Scientist: The surface this nanobody covers is mostly an acid-rich helix with exposed hydrophobic side chains, plus neighbouring strands and loops. It belongs to a polymerase beta domain protein from the unclassified Parcubacteria group.

The target sequence: MEGNMTIAQQLSLDRKMHEAIVIFKRLLRGALHGNLVEIKLFGSRAKGAARADSDFDFLILVKRVTPAVKDQVIDISTRILLDYSLDFTTIIHSEKEYREARKLPTVFSQLVERHSIII

The starting nanobody: QVQLVESGGGLVQAGGSLRLSCAASGFTSGYVAMAWYRQAPGKEREWVAAIWSKGGSTRYADSVKGRFTISRDNAKNTVYLQMNSLKPEDTAVYYCNVVIRPSPYRLGQYWGQGTQVTVSA

The two are predicted to dock like this:
Amino acid sequence: MEGNMTIAQQLSLDRKMHEAIVIFKRLLRGALHGNLVEIKLFGSRAKGAARADSDFDFLILVKRVTPAVKDQVIDISTRILLDYSLDFTTIIHSEKEYREARKLPTVFSQLVERHSIII
Amino acid sequence: QVQLVESGGGLVQAGGSLRLSCAASGFTSGYVAMAWYRQAPGKEREWVAAIWSKGGSTRYADSVKGRFTISRDNAKNTVYLQMNSLKPEDTAVYYCNVVIRPSPYRLGQYWGQGTQVTVSA
Repeated sequence: MEGNMTIAQQLSLDRKMHEAIVIFKRLLRGALHGNLVEIKLFGSRAKGAARADSDFDFLILVKRVTPAVKDQVIDISTRILLDYSLDFTTIIHSEKEYREARKLPTVFSQLVERHSIII
Repeated sequence: QVQLVESGGGLVQAGGSLRLSCAASGFTSGYVAMAWYRQAPGKEREWVAAIWSKGGSTRYADSVKGRFTISRDNAKNTVYLQMNSLKPEDTAVYYCNVVIRPSPYRLGQYWGQGTQVTVSA
């Protein structure tokens, strides 16, 4: 806990949004287990430029990307959409793929590197 | 164009049963999940049940677990809500909803017009 600030305090989230992120993280940890490396929030929410109706953009880093992982992430984001009416946009990469991409100035690496928050 | 048509609503006595249907059309690439919501007068719309396209897994709101069953007929692109042991508290307009994936990382929702369910004491 860096300085005891919560993710909600860092991002100025209302209660519904914070609860949704907590549930999202918990569901991903349960479904992906040891395959899950890290979850990063990026885009307008991470930059502090979000409107109230802005989407949440997440990068999900895993050890291995498989069709089952993709299905599980879609199922979880769909559950968040149904329960909270929040659009959690997700992009999945392997940790190795992401590290190699960071060495090159791709559109994706530039979108994530500037302002992302580990959740 | 995505279209959802609900049917099967009506008036029923407490303890009774109804089966709702939702016929869906207009998906070019299929759907992620289909769901039922309900809205009672003066209340916010609430999620009731969902069924996922892959695997057919289901999920229910706590208030309806054990009483309601969501199912599907893929040949007809139709989702059903079997409602048993109905209570006056279940009185609401029931809406069908479909979740689709219009892009690699976005989800979209589409709604039907709703069907009225009234449960008398």

How should I read the comparisons?

Colleague: Structures and binding outcomes alike are computed, not measured. Each step modifies the current lead, the best design so far, and is judged against it. Numbering runs sequentially along each chain, with no antibody scheme.

Scientist: The first step is K54→R + L107→H. In the binder's CDR2, K54 forms a salt bridge with target D71, while L107 in CDR3 rests against target S77, T78 and L81. What happens?

Colleague: Predicted affinity increases, and this becomes the current lead. R54 stays against D71 but pairs with D75, and H107 hydrogen-bonds to S77, T78 and D87. Binder W52 gains a hydrogen bond to the D75 backbone, and binder R101 pairs with D71. The richer polar network probably helps, though neither swap can be credited alone.

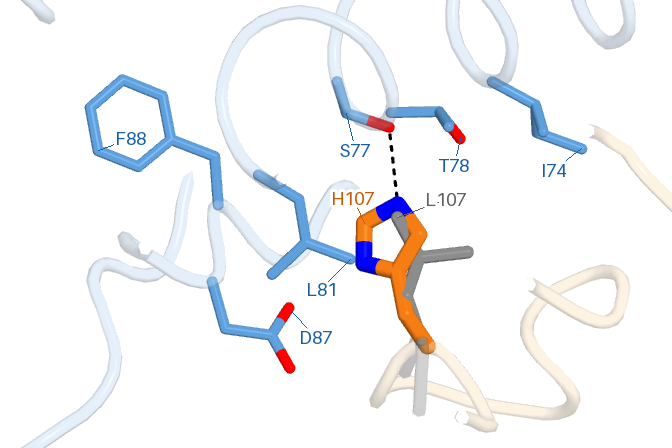
L107→H near target S77, T78, L81 and D87, with the old side chain gray, the new one orange and target residues blue. Here and below, any dashes link polar atoms that lie close in one sampled model; the discussion ignores those that don't recur across predictions.

Scientist: Next is Y105→E + Q109→Y, both in CDR3. Y105 lies on target strand residues T89 and I91, and Q109 on L81.

Colleague: The pair is expected to reduce affinity, so it is dropped. Y109 still meets L81, but E105 only grazes T89, and binder H107 loses S77. Trading an aromatic ring for a negative charge near an acidic surface may be the cost.

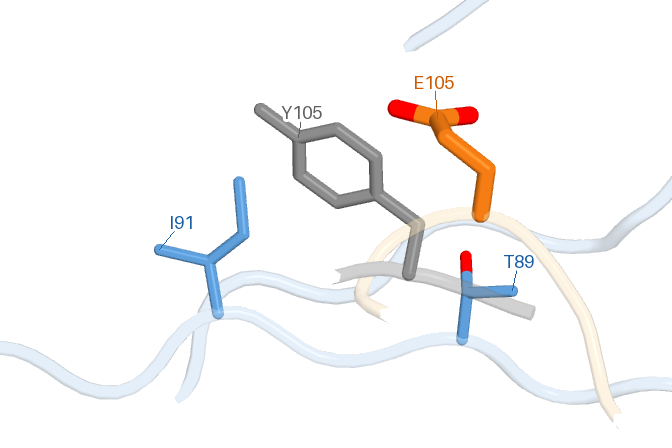
Y105→E beside target T89 and I91.

Scientist: What about A33→E + H107→K? A33, in CDR1, just brushes target T78 and L82, and H107 has its hydrogen bonds to S77, T78 and D87.

Colleague: Predicted affinity decreases sharply, and no reliable binding arrangement emerges. Glutamate may be too large and charged beside L82, or lysine may fail to replace histidine's bonds.

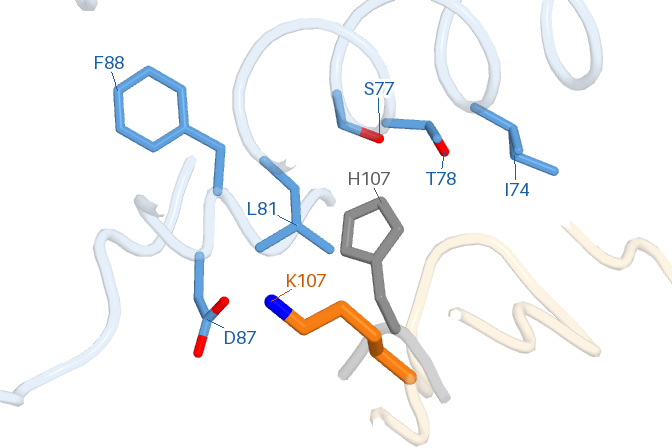
H107→K near target S77, T78, L81 and D87.

Scientist: And A33→F + R59→H? Besides that same alanine, this changes a CDR2 arginine that bridges to target D83 while lying against the like-charged R79.

Colleague: A large loss of affinity is predicted, with no dependable placement of the binder. Phenylalanine could crowd the helix, and the shorter, mostly neutral histidine would probably give up the D83 bridge.

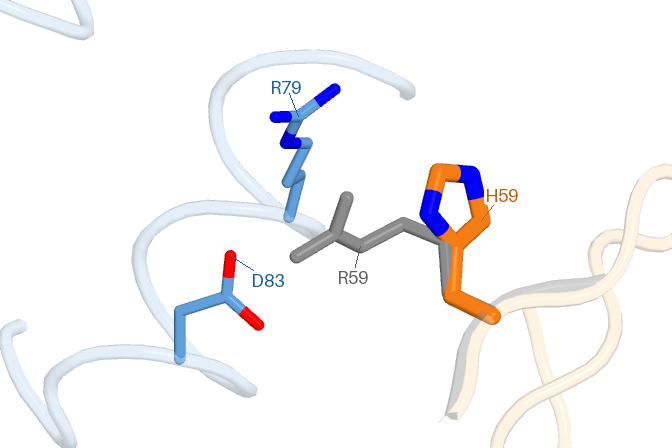
R59→H beside target R79 and D83, with the variant overlaid on the earlier pose.

Scientist: Take R54→E alone. The arginine touches target D71 and pairs with D75.

Colleague: That is expected to reduce affinity greatly. The predictions no longer settle on a complex, most likely because the reversed charge faces those aspartates and turns attraction into repulsion.

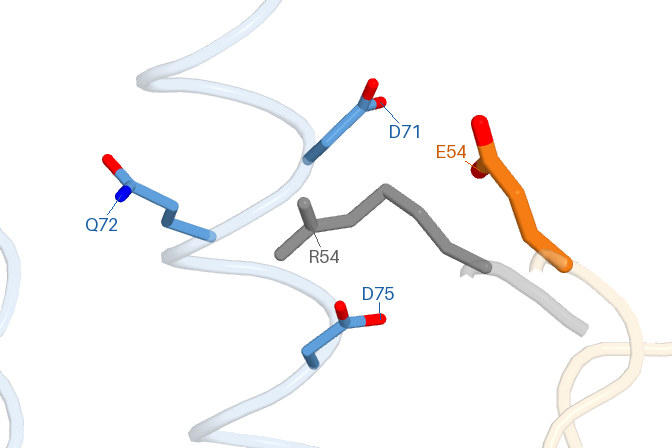
R54→E near target D71, Q72 and D75.

Scientist: How about A50→N, where the CDR2 alanine hardly reaches target L82?

Colleague: Predicted affinity is about unchanged, and the current lead stays. N50 makes fuller contact with L82, but binder W52 loses both that leucine and its bond to the D75 backbone. Gain and loss seem to cancel.

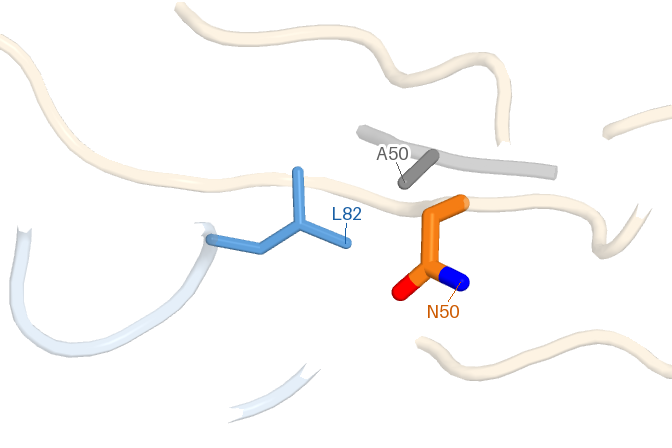
A50→N beside target L82.

Scientist: Now Y31→I + Y105→R + H107→L + Q109→R. Y31, in CDR1, has no lasting target contact. Y105 covers T89 and I91, H107 bonds to S77, T78 and D87, and Q109 touches L81.

Colleague: Together they are expected to enhance affinity, and all are carried into the new current lead. I31 remains out of contact, R105 leans on I91, and L107 returns to S77, T78 and L81. R109 keeps L81 and adds a hydrogen bond to S85. Extra positive charge plausibly suits this acidic face. No swap is isolated, but histidine's bonds are evidently dispensable in this combination.

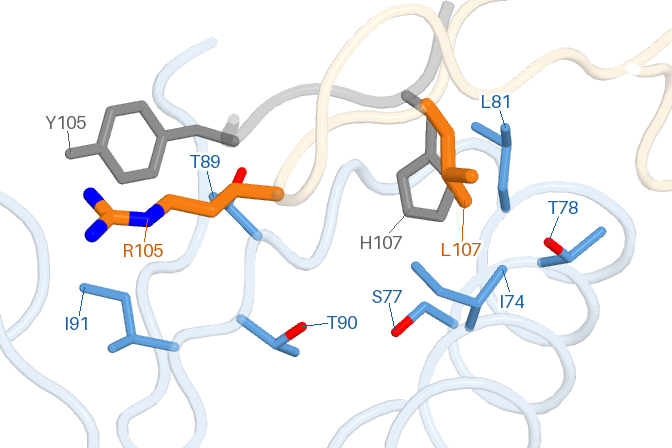
H107→L + Y105→R near target S77, T78, L81, T89 and I91.

Scientist: Then R54→K + R109→Q, restoring the starting residues. R54 pairs with target D75, and R109 touches L81 and bonds to S85.

Colleague: Here predicted affinity falls steeply. K54 bridges to D71 instead of D75, and Q109 keeps L81 without the S85 bond. Arginine's reach and broad hydrogen-bonding tip may matter at either site, although these modest contact changes hardly explain so large a drop.

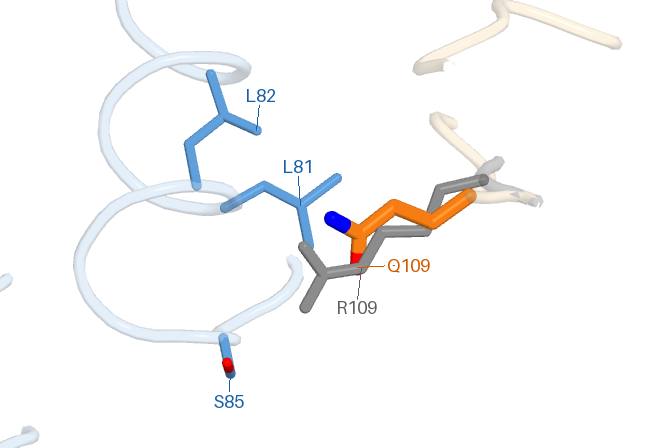
R109→Q near target L81, L82 and S85.

Scientist: What of A50→L + R59→K + R105→H + L107→I? A50 skims target L82, R59 meets R79 and D83, R105 touches I91, and L107 sits on S77, T78 and L81.

Colleague: The set is expected to reduce affinity severely. The binder adopts a different pose, with L50 on T78 and K59 paired with D71 and D75. H105 only brushes D53, and I107 has faint contact around S85 to D87. The new salt bridges apparently cannot make up for CDR3 losing its grip.

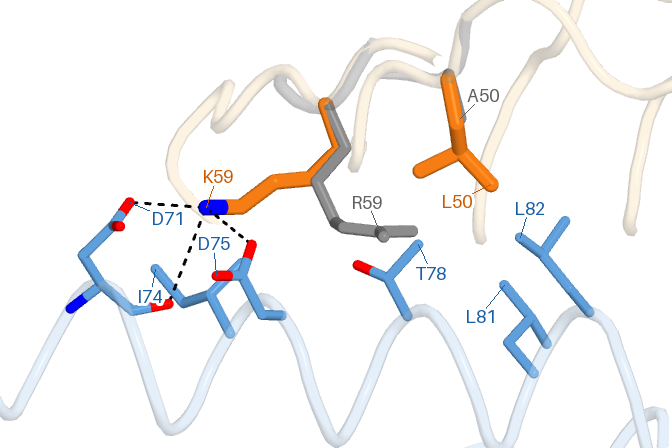
R59→K + A50→L near target D71, D75, T78 and L82, with the old binder overlaid on the new pose.

Scientist: Suppose the swap is R54→G, removing the side chain that meets target D71 and D75.

Colleague: Predicted affinity decreases. Glycine makes no steady contact, so the lost salt bridge is a likely cause. The drop is milder than with glutamate in the earlier lead, consistent with losing an attraction without adding a repulsion.

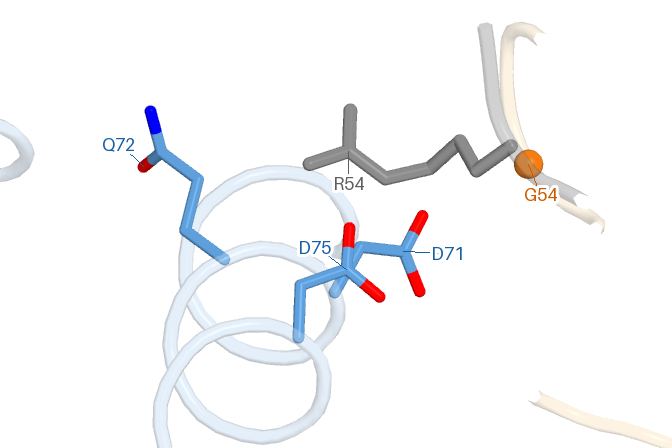
R54→G near target D71, Q72 and D75.

Scientist: And R101→N? In the current lead, this CDR3 arginine rests on target I74.

Colleague: No real change in affinity is predicted, so R101 stays. Asparagine also touches I74, suggesting that this contact needs neither a long side chain nor a charge.

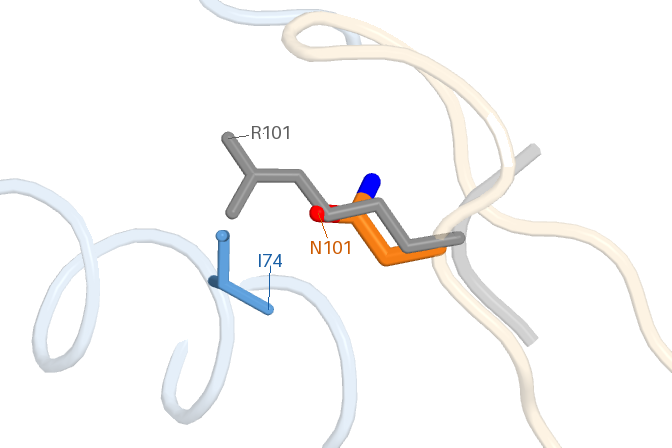
R101→N beside target I74.

Scientist: Next comes P104→A + R109→V. P104, in CDR3, grazes target I74, while R109 contacts L81 and S85.

Colleague: This step is expected to reduce affinity. A104 lightly touches T89 and T90, V109 scarcely reaches L81 and cannot make the S85 bond, and binder V99 loses L82. Thinner coverage of the leucines could be responsible, though the proline swap may contribute.

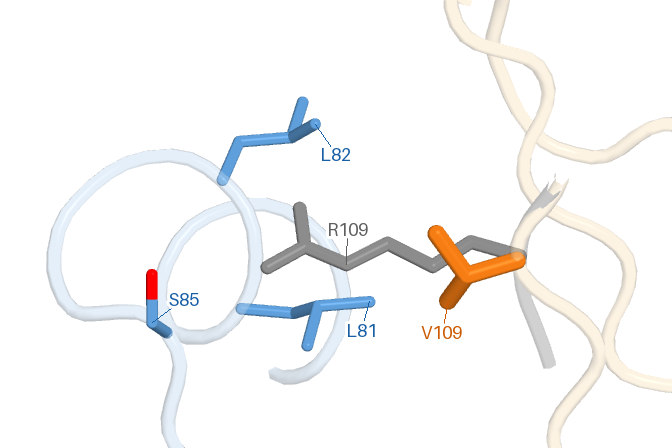
R109→V near target L81, L82 and S85.

Scientist: Consider A33→P + R59→S + P104→S + L107→I. A33 brushes target T78 and L82, R59 bridges to D83, P104 skims I74, and L107 covers S77, T78 and L81.

Colleague: Predicted affinity drops heavily, and the binder's position becomes uncertain. Proline might distort the backbone, serine cannot form the D83 salt bridge, and isoleucine branches differently from leucine. Any of these could matter.

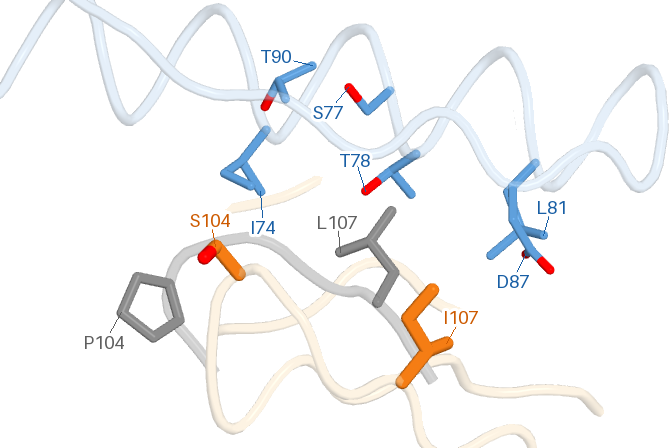
L107→I + P104→S near target I74, S77, T78, L81 and T90, with the variant overlaid on the earlier pose.

Scientist: What about W52→R + R54→N + R101→L + R109→W? W52 spans target D75, T78, R79 and L82. The arginines meet D71 and D75, I74, and L81 and S85, respectively.

Colleague: A major decrease in affinity is predicted, without a trustworthy complex. Losing tryptophan's broad contact and putting a positive charge near R79 look unfavorable, but the R54 salt bridge goes too, so the cause is unresolved.

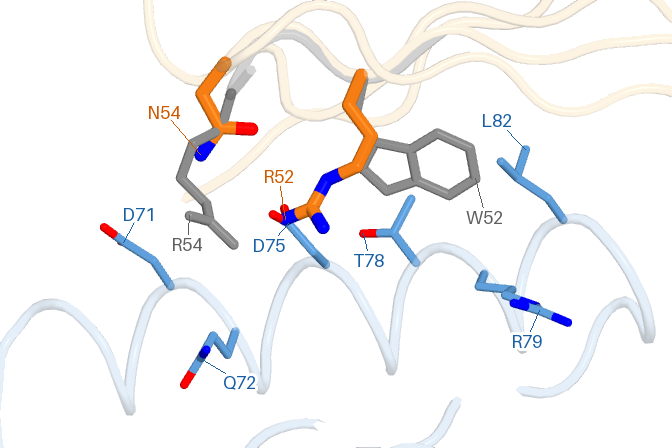
W52→R + R54→N near target D71, D75, T78, R79 and L82, with the variant overlaid on the earlier pose.

Scientist: Then V99→N + R109→T. V99, in CDR3, nestles against target T78, L81 and L82, and R109 reaches L81 and S85.

Colleague: These are expected to reduce affinity substantially, and no convincing pose is found. A polar amide probably fits poorly against the leucines, while threonine may be too short to stand in for arginine.

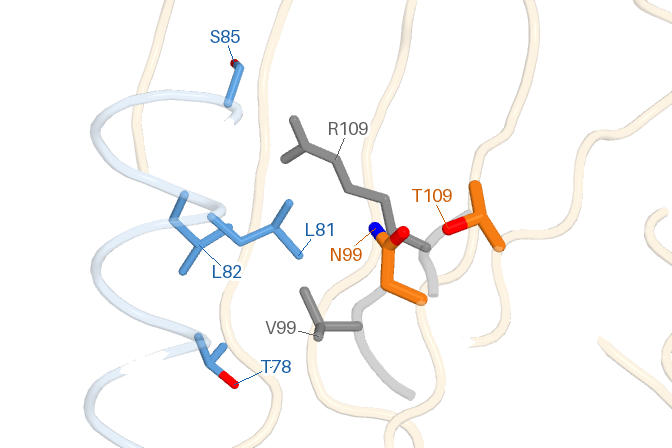
V99→N + R109→T near target T78, L81, L82 and S85.

Scientist: How does R101→L + R106→L fare? R101 touches target I74, and R106, also in CDR3, pairs with D55 in a target loop.

Colleague: Predicted affinity decreases markedly. Neither leucine holds a target contact, and binder R105 and L107 lose I91 and S77, respectively. Since position 101 tolerates asparagine, the missing D55 bridge is the stronger suspect, though neither leucine is tested alone.

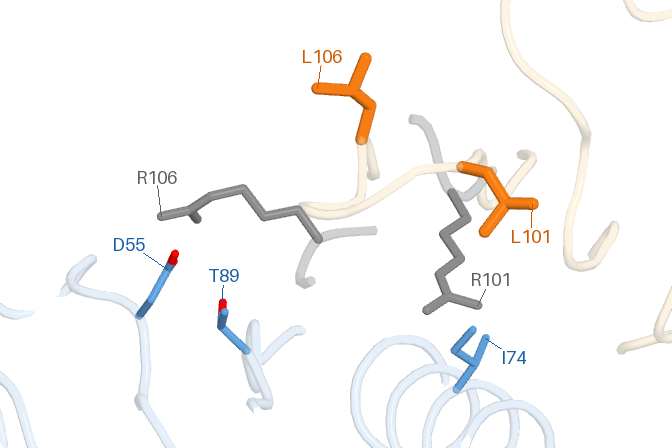
R101→L + R106→L near target D55, I74 and T89.

Scientist: And P104→G, at the proline that only just touches target I74?

Colleague: It is expected to enhance affinity and becomes the current lead. Glycine has no steady contact itself, but binder R101 trades I74 for a salt bridge with D71, R106 settles against D87, and R54 reaches Q72. R109 loses its S85 bond. A more flexible backbone may let CDR3 position its arginines better.

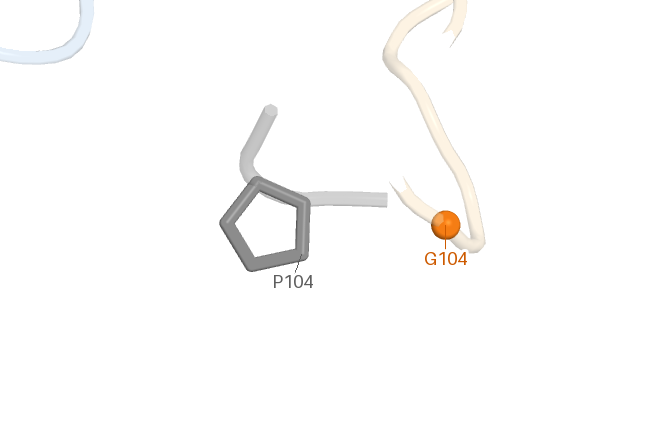
P104→G, with the old binder overlaid on the new pose.

Scientist: Which design comes out best overall?

Colleague: That one, which differs from the start by Y31→I + K54→R + P104→G + Y105→R + Q109→R. Its interface is modelled with confidence, and its predicted affinity is far higher than the starting design's.

The final sequence: QVQLVESGGGLVQAGGSLRLSCAASGFTSGIVAMAWYRQAPGKEREWVAAIWSRGGSTRYADSVKGRFTISRDNAKNTVYLQMNSLKPEDTAVYYCNVVIRPSGRRLGRYWGQGTQVTVSA

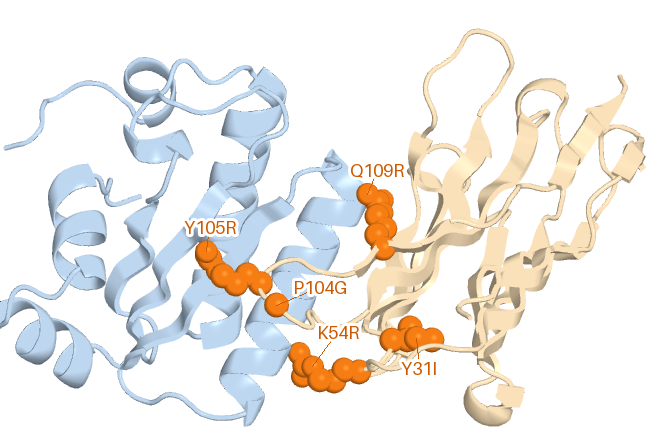
The final complex, with the target pale blue, the binder pale orange and side chains that differ from the start as orange spheres.

Scientist: So what does this target want from a binder?

Colleague: The predictions favor a hydrophobic centre ringed by positive charge. Binder V32, Y37, W52, V99 and L107 cover the helix around target T78, L81 and L82, with the aromatic Y37 and W52 also hydrogen-bonding to its backbone. Around them, arginines meet target aspartates: R54 with D75, R59 with D83, R105 with D57, and R106 with D55 and D87. R109 lays its long side chain against L81.

The clearest single-swap evidence supports arginine at 54 and glycine at 104, while positions 50 and 101 tolerate asparagine. The predictions disfavor an acid at 54 or removing that side chain. More tentatively, because these swaps come in groups, they argue against an acid at 105, shortening the arginines at 59, 106 or 109, replacing the small A33, and putting polar or charged residues in place of W52 or V99.